# Reviewing an antibody interface on a DUF3194 protein

A tryptophan stands out at this site, on a helix just before a loop that carries a histidine and a proline. The target was a DUF3194 domain-containing protein from Gemmatimonadota, possibly a single domain of it, and the binder was an antibody Fv.

Target sequence: MRARMTTEMLQALRETPEIPDILITRVDSAQQDGDAFLITLTDDEAMAMVEMCQWYIHSDPETGQLTPKAQLFDAIVTAVDEAQA

Starting design: VH: QVQLQESGPGLVKPSETLSLTCTVSGYSISSSDIWGWIRQPPGKGLEWIGSILGKGMTEYNPSLKTRVTISVDTSKNQFSLKLSSVTAADTAVYYCARILLLIGDDTGDKHIIINIWGQGTMVTVSS VL: QSALTQPPSASGSPGQSVTISCTGTSSDVKRLDYLSWYQQHPGKAPKLMIYEVSKRLSGVPDRFSGSKSGNTASLTVSGLQAEDEADYYCSSWEEFLATVFGGGTKLTVL

Predicted structure:
């Protein structure tokens, strides 16, 4: 499958401290598609990326809203989910 | 304003499956959300049953793990609890809950809190 | 050991201070950094009061305070009011999506 991501989403993945080596390899192999990038993932790799990203989707306890950084990870999960449809 | 409402049978026979649904209103369930179930036997304390992150990442209380299933139905904006092979010990008020993921100020460690609770529903297991 | 121990009851007169303890095992010292307190009035759902030991949610009166020393966390209610009569539960994050509750403390206002 191929997920569409922005530069900001790719940078958030590159800065993730515990990102598995295979996922960083997929990020580094992203193919430019206009102003965005296409990341090719197997089904297992997509699941691993979603599971990793969900640990960074944290909220403000007062409002229940995602923090700005968490919004990037939420967008990554959304992009992977849409690519699987 | 996010609101949670439990629904399901108030009476379940021993050995059968307890099945509850939590309806979420004022908010659309997403793949980043964490939902949970907590129960409270009459006159006793709170017991965490389990939690689900997104559609499939679950964790269950080890004492209940073999009998518990939690699932999400985004098309109905609902999440559910099934507890199989019930006994009288499963008689309790059952709460659904919205759970938040937080990052600790000093450590950067991730943890969770139970942010919003449903009103609770009493389930009695009796012959 | 993931058990959290609370006294079953506590009491005080209006205007006094009451402290409710929540004790883990010696292996729980770090987990208590993520300790929360929930208030439950009779017949009602619990509600979150304090998280990460000492952080109050908006709308929680500042007479509620939390602290921790070693493997014991404490909830202190100063200036006790009749409406503070409730059950109080501590809760600690265990791992991943798991949490554990203390046994609860019934606070009576005399």
């Amino acid at each position: 499958m191929r997920a569409r991501m922005t530069t900001e989403m790719l940078q958030a993945l590159r800065e993730t401290p515990e990102i598995p080596d295979i996922l960083i390899t997929r990020v580094d192999s992203a193919q430019q598609d206009g102003d965005a990038f296409l990341i090719t993932l197997t089904d297992d790799e997509a699941m691993a990326m979603v599971e990793m990203c969900q640990w960074y989707i944290h909220s403000d306890p007062e409002t229940g809203q995602l923090t700005p950084k968490a919004q990037l990870f939420d967008a990554i999960v959304t992009a992977v989910d849409e690519a699987q449809a | 304003q996010v609101q949670l409402q439990e629904s399901g049978p108030g009476l379940v026979k021993p050995s059968e499956t307890l099945s509850l649904t939590c309806t979420v209103s004022g908010y659309s369930i997403s793949s980043s959300d964490i939902w949970g179930w907590i129960r409270q036997p009459p006159g006793k304390g709170l017991e965490w049953i389990g939690s689900i992150l997104g559609k499939g990442m679950t964790e269950y209380n080890p004492s209940l793990k073999t009998r518990v299933t939690i699932s999400v139905d985004t098309s109905k904006n609902q999440f559910s609890l099934k507890l199989s092979s019930v006994t009288a010990a499963d008689t309790a008020v059952y709460y659904c809950a919205r759970i938040l993921l937080l990052i600790g100020d000093d450590t950067g460690d991730k943890h969770i809190i139970i942010n919003i609770w449903g009103q609770g529903t009493m389930v009695t297991v009796s012959s | 050991q993931s058990a959290l121990t609370q006294p079953p009851s506590a009491s005080g007169s209006p205007g006094q201070s009451v402290t409710i303890s929540c004790t883990g095992t010696s292996s729980d010292v770090k987990r208590l950094d993520y300790l929360s307190w929930y208030q439950q009035h009779p017949g009602k759902a619990p509600k979150l009061m304090i998280y990460e030991v000492s952080k109050r949610l908006s709308g929680v009166p500042d007479r509620f305070s939390g602290s921790k020393s070693g493997n014991t966390a404490s909830l202190t209610v100063s200036g006790l009011q009749a409406e503070d009569e409730a059950d109080y539960y501590c809760s600690s994050w265990e791992e991943f999506l798991a949490t554990v509750f203390g046994g609860g403390t019934k606070l009576t206002v005399l």

Every structure and outcome here came from computational prediction, with nothing measured in a lab. Numbering runs sequentially along each chain, without an antibody scheme. Each round altered the working design, the best so far, and swaps were dropped unless noted as kept.

## 1. Light-chain Y51->K + F96->W

Light-chain framework Y51 rested against target P61, and F96 in CDR-L3 against target W55. The Y51->K + F96->W variant was expected to bind less tightly than the working design. The complex could not be placed reliably, and neither swap could be blamed alone.

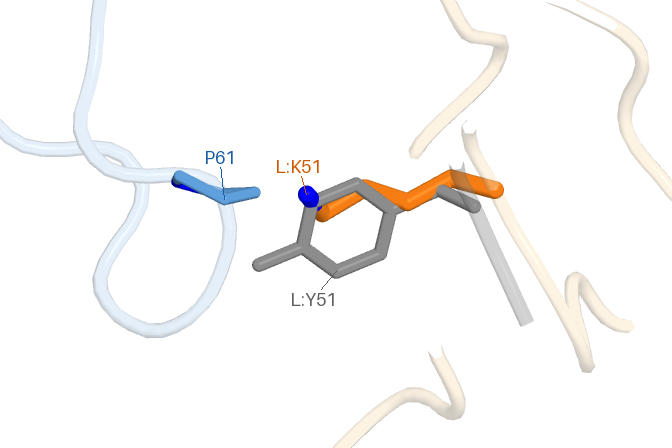
Light-chain Y51->K beside target P61, with the old side chain gray, the new one orange and target residues blue. Each close-up shows one of several predicted models, with close polar atoms joined by dashes; the text counts only contacts that most of the models share.

## 2. Heavy-chain L100->H

Heavy-chain L100, in CDR-H3, lay against target S59 and G64. L100->H vs. the working design: predicted weaker. No dependable pose emerged. A polar ring may have fitted this loop less well than leucine.

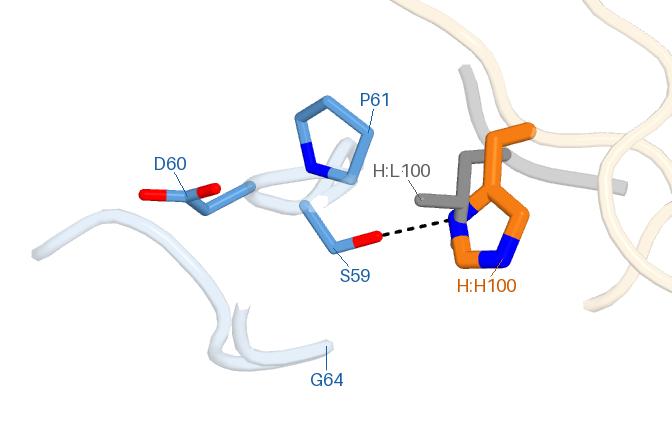
Heavy-chain L100->H with target S59, D60, P61 and G64.

## 3. Light-chain L57->E

Light-chain L57, in CDR-L2, touched target P61. L57->E, placed in the working design, shifted predicted binding unfavorably. The geometry was uncertain, but glutamate plausibly gave up nonpolar contact while bringing negative charge near target E62.

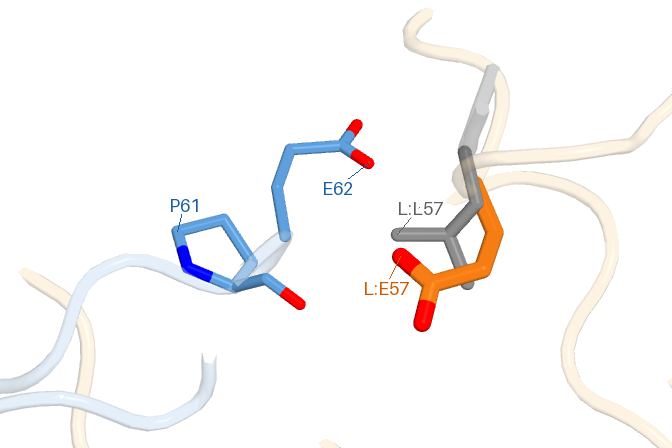
Light-chain L57->E laid onto the earlier pose, with target P61 and E62.

## 4. Light-chain Y51->Q

Y51->Q replaced the light-chain ring that met target P61. On assessment, the binder was predicted to underperform the working design. Its placement was unresolved. Aromatic faces pair well with proline rings, and glutamine probably could not stand in.

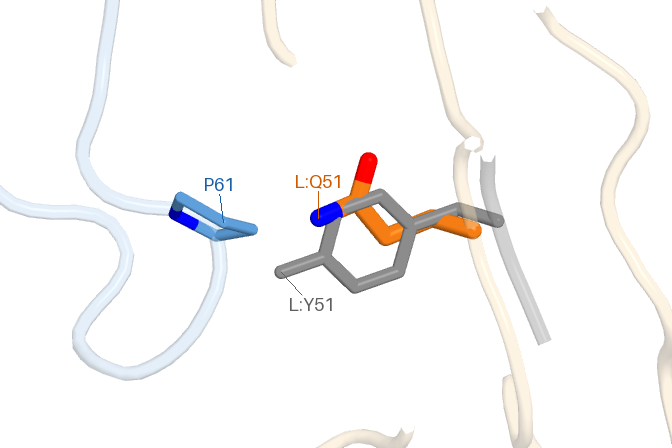
Light-chain Y51->Q beside target P61.

## 5. Heavy-chain K110->Y + light-chain L57->N

Heavy-chain K110, in CDR-H3, lay along target W55 and Y56, while light-chain L57 met target P61. The K110->Y + L57->N variant was expected to hold the target less tightly than the working design. No trustworthy arrangement was found, and either swap could have been responsible.

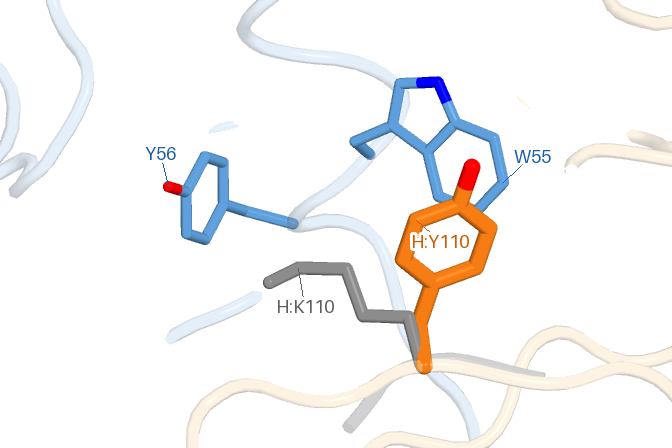
Heavy-chain K110->Y laid onto the earlier pose, with target W55 and Y56.

## 6. Heavy-chain L100->D

L100->D put an acid where the heavy-chain leucine contacted target S59 and G64. Against the working design, the prediction was weaker binding. The pose was again uncertain. Together with histidine, this suggested a preference for a nonpolar side chain.

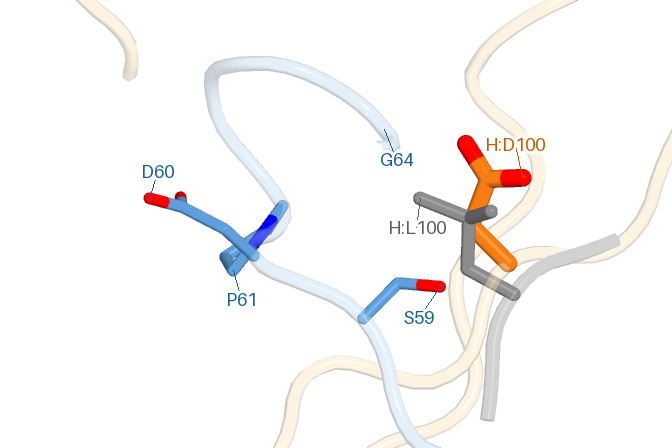
Heavy-chain L100->D laid onto the earlier pose, with target S59, D60, P61 and G64.

## 7. Heavy-chain M57->D

Heavy-chain M57, in CDR-H2, leaned on target E51. Introducing M57->D moved predicted binding in the unfavorable direction. No convincing complex resulted, though repulsion between aspartate and that glutamate was a reasonable explanation.

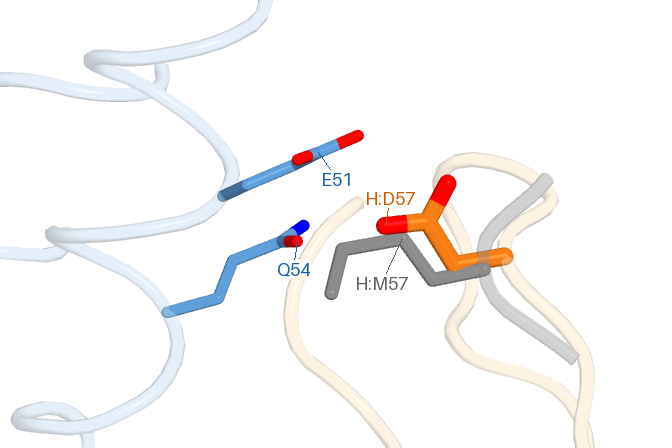
Heavy-chain M57->D laid onto the earlier pose, with target E51 and Q54.

## 8. Heavy-chain N115->Y

Heavy-chain N115, in CDR-H3, only grazed target P61. With N115->Y, the binder was predicted to outperform the working design by a wide margin, and the swap was kept.

Tyrosine settled against target P61 and G64 and hydrogen-bonded to the backbone of both. Heavy-chain I113 also reached P61, while light-chain S58 lost a hydrogen bond to target E62. The larger residue apparently spanned a gap, offering its ring to the proline and its hydroxyl to exposed backbone.

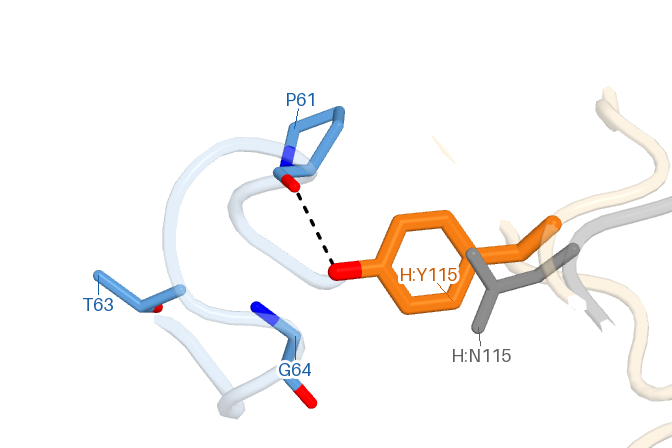
Heavy-chain N115->Y with target P61, T63 and G64.

## 9. Heavy-chain L101->D + I103->L

In CDR-H3, heavy-chain L101 contacted target W55 and H58 and made a backbone-to-backbone hydrogen bond with target S59. Heavy-chain I103 met target Y56 and H58. The L101->D + I103->L variant was expected to bind far less tightly than the working design.

Aspartate kept the backbone bond and hydrogen-bonded to H58 but lost W55, and L103 touched only H58. Heavy-chain R98 and K110 gained bonds to target backbone, while K110 lost Y56 and I113 lost P61. Reduced nonpolar contact was the likely cost, though the swaps could not be separated.

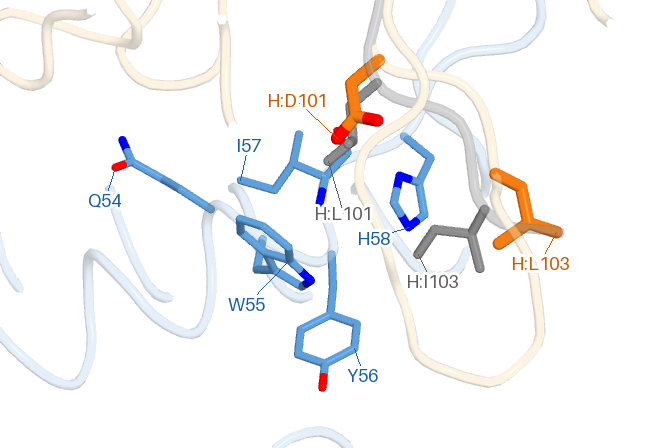
Heavy-chain L101->D + I103->L with target W55, Y56 and H58.

## 10. Heavy-chain L101->K

L101->K replaced the heavy-chain leucine lying against target W55 and H58. Compared with the working design, it was predicted weaker.

Lysine preserved the S59 backbone bond, hydrogen-bonded to target Q54 and I57, and brushed I57. It no longer covered W55 or H58, and heavy-chain K110 lost target Y56. The added hydrogen bonds apparently did not repay the lost ring contacts.

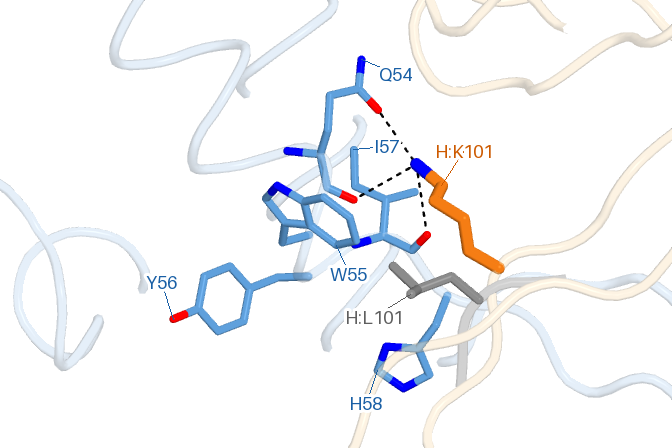
Heavy-chain L101->K with target Q54, W55, I57 and H58.

## 11. Light-chain Y51->K

Light-chain Y51 by now both touched target P61 and hydrogen-bonded to target E62. Y51->K, placed alone in the working design, shifted predicted binding sharply for the worse. No reliable pose remained. Although lysine might have paired with E62, the ring seemed to matter more, as glutamine had also suggested.

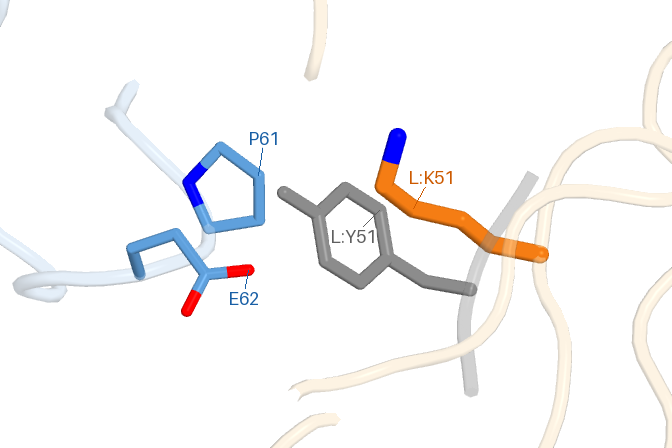
Light-chain Y51->K with target P61 and E62.

## 12. Heavy-chain S31->R

Heavy-chain S31, in CDR-H1, held target Q54 through a backbone hydrogen bond. With S31->R, the binder was predicted to outperform the working design, and the swap was kept.

Arginine retained that bond, lay across target V77 and D81, hydrogen-bonded to T78 and formed a salt bridge with D81. Its length and positive charge probably suited this acidic stretch of helix.

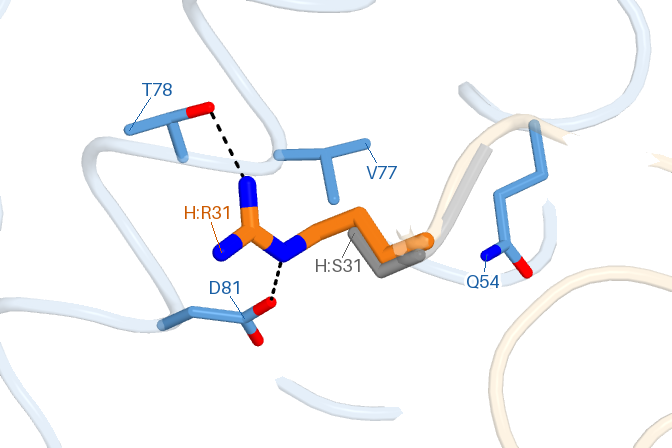
Heavy-chain S31->R with target Q54, V77, T78 and D81.

## 13. Heavy-chain I103->D + light-chain S58->I

Heavy-chain I103 contacted target H58, and light-chain S58, in CDR-L2, skimmed target E62. The I103->D + S58->I variant was expected to bind much less tightly than the working design. Aspartate still met H58 and isoleucine rested on E62, so the contacts did not explain the drop or identify the swap behind it.

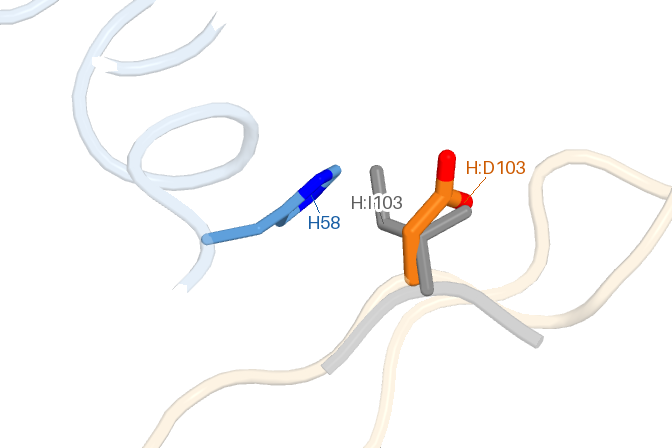
Heavy-chain I103->D beside target H58.

## 14. Heavy-chain G104->S + I112->L

Neither heavy-chain G104 nor I112, both in CDR-H3, touched the target consistently. G104->S + I112->L vs. the working design: predicted stronger, so both were kept.

The new residues made no lasting contact either, but heavy-chain I103 regained target Y56 and I113 lost target P61. A change in loop shape was possible, though the contacts left the gain unexplained and neither swap was tested alone.

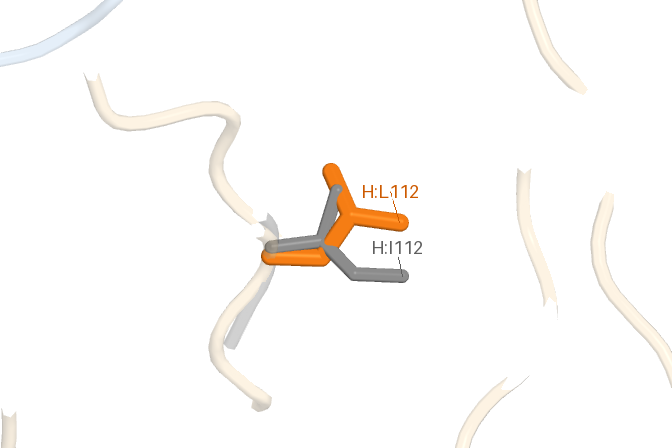
Heavy-chain I112->L, with no target residue close enough to be drawn.

## 15. Heavy-chain L53->I

Heavy-chain L53, in CDR-H2, now sat against target W55. L53->I left predicted binding about where it was, and leucine stayed. Isoleucine lost W55 and only brushed target Q54, suggesting that this particular tryptophan contact contributed little.

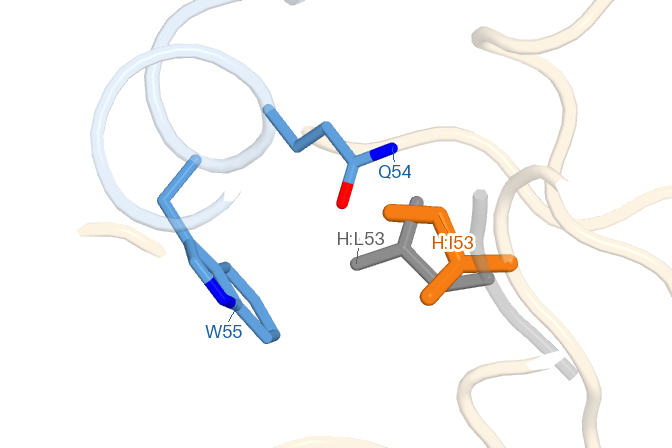
Heavy-chain L53->I with target Q54 and W55.

## 16. Heavy-chain L101->N

Heavy-chain L101 still contacted target W55 and H58 and bonded to the S59 backbone. With L101->N, the binder was predicted to underperform the working design badly. Its position on the target became uncertain. Asparagine is close to leucine in size, which pointed to polarity as the problem.

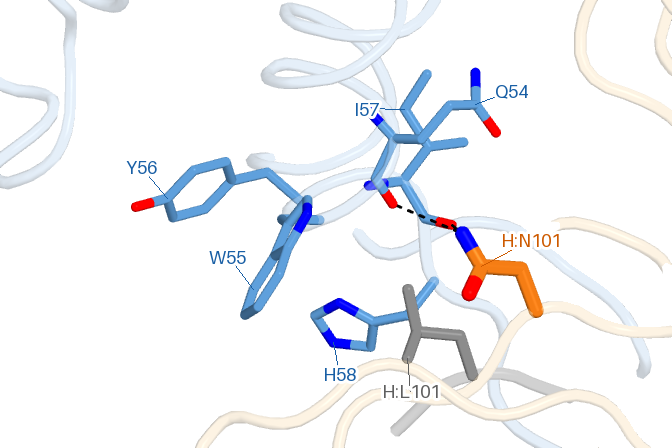
Heavy-chain L101->N with target W55, Y56 and H58.

## 17. Heavy-chain L101->N + K110->S

These swaps replaced heavy-chain L101, against target W55 and H58, and heavy-chain K110, against target W55 and Y56. The L101->N + K110->S variant was expected to bind less tightly than the working design.

Both new residues hydrogen-bonded to the W55 backbone. Asparagine kept the S59 bond, and serine touched W55 and bonded to H58. Heavy-chain I103 lost Y56, and light-chain L97 lost W55. Serine seemed to soften the penalty of asparagine alone without making up for the leucine.

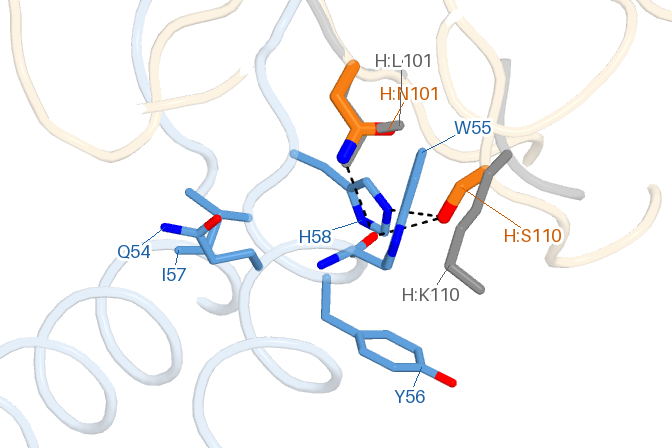
Heavy-chain L101->N + K110->S with target W55, Y56 and H58.

## 18. Heavy-chain L102->V + I103->E

In CDR-H3, heavy-chain L102 met target P61, and I103 met target Y56 and H58. L102->V + I103->E vs. the working design: predicted far weaker.

Valine kept P61, while glutamate kept H58 but lost Y56. Heavy-chain K110 gained H58 and I113 regained P61. An acid at 103 may have been poorly suited, as in round 13, but neither round isolated it.

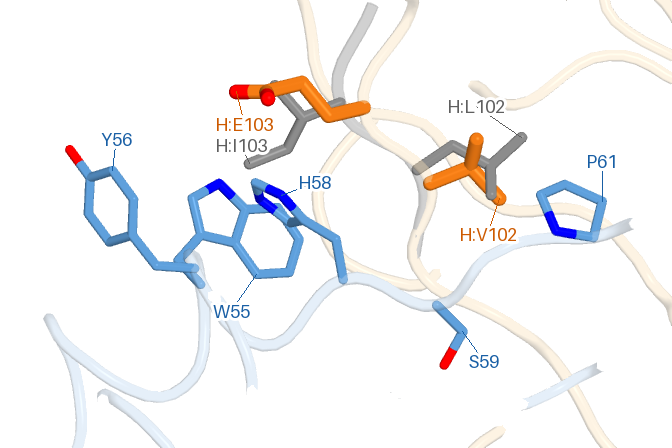
Heavy-chain L102->V + I103->E with target Y56, H58 and P61.

## The resulting design

The best design came from round 14 and carried heavy-chain S31->R + G104->S + I112->L + N115->Y. It was predicted to bind far better than the start, with moderate confidence in the modelled interface.

Final design: VH: QVQLQESGPGLVKPSETLSLTCTVSGYSISRSDIWGWIRQPPGKGLEWIGSILGKGMTEYNPSLKTRVTISVDTSKNQFSLKLSSVTAADTAVYYCARILLLISDDTGDKHLIIYIWGQGTMVTVSS VL: QSALTQPPSASGSPGQSVTISCTGTSSDVKRLDYLSWYQQHPGKAPKLMIYEVSKRLSGVPDRFSGSKSGNTASLTVSGLQAEDEADYYCSSWEEFLATVFGGGTKLTVL

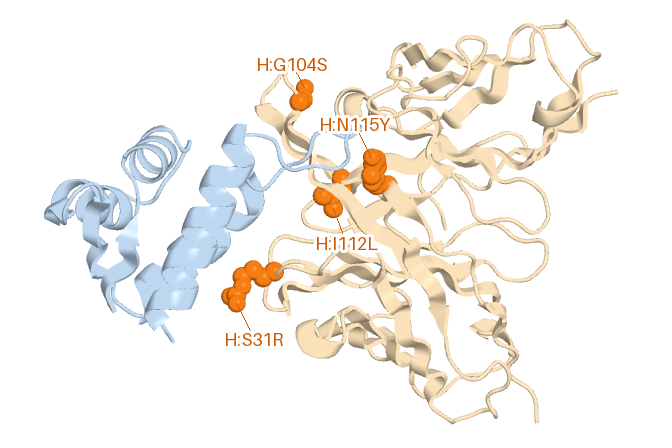
The whole final complex, with the target pale blue, the binder pale orange and side chains that differ from the start as orange spheres.

## What the target wanted

Around target P61, the predictions favored aromatic and nonpolar cover: tyrosines at heavy-chain 115 and light-chain 51, leucine at light-chain 57, and leucine at heavy-chain 100 beside target S59. At target W55 and H58, they favored heavy-chain L101, with its backbone bonded to S59. Heavy-chain L102, I103 and K110 and light-chain F96 supported these patches, though none was changed in isolation from the working design. Toward target D81, they favored the long, positive side chain of heavy-chain R31.

They disfavored acids at heavy-chain 57 and 100 and light-chain 57, loss of the light-chain Y51 ring, and polar replacements for heavy-chain L101, even those that added hydrogen bonds. New polar contacts were favored where they came with added surface contact and left the nonpolar core intact.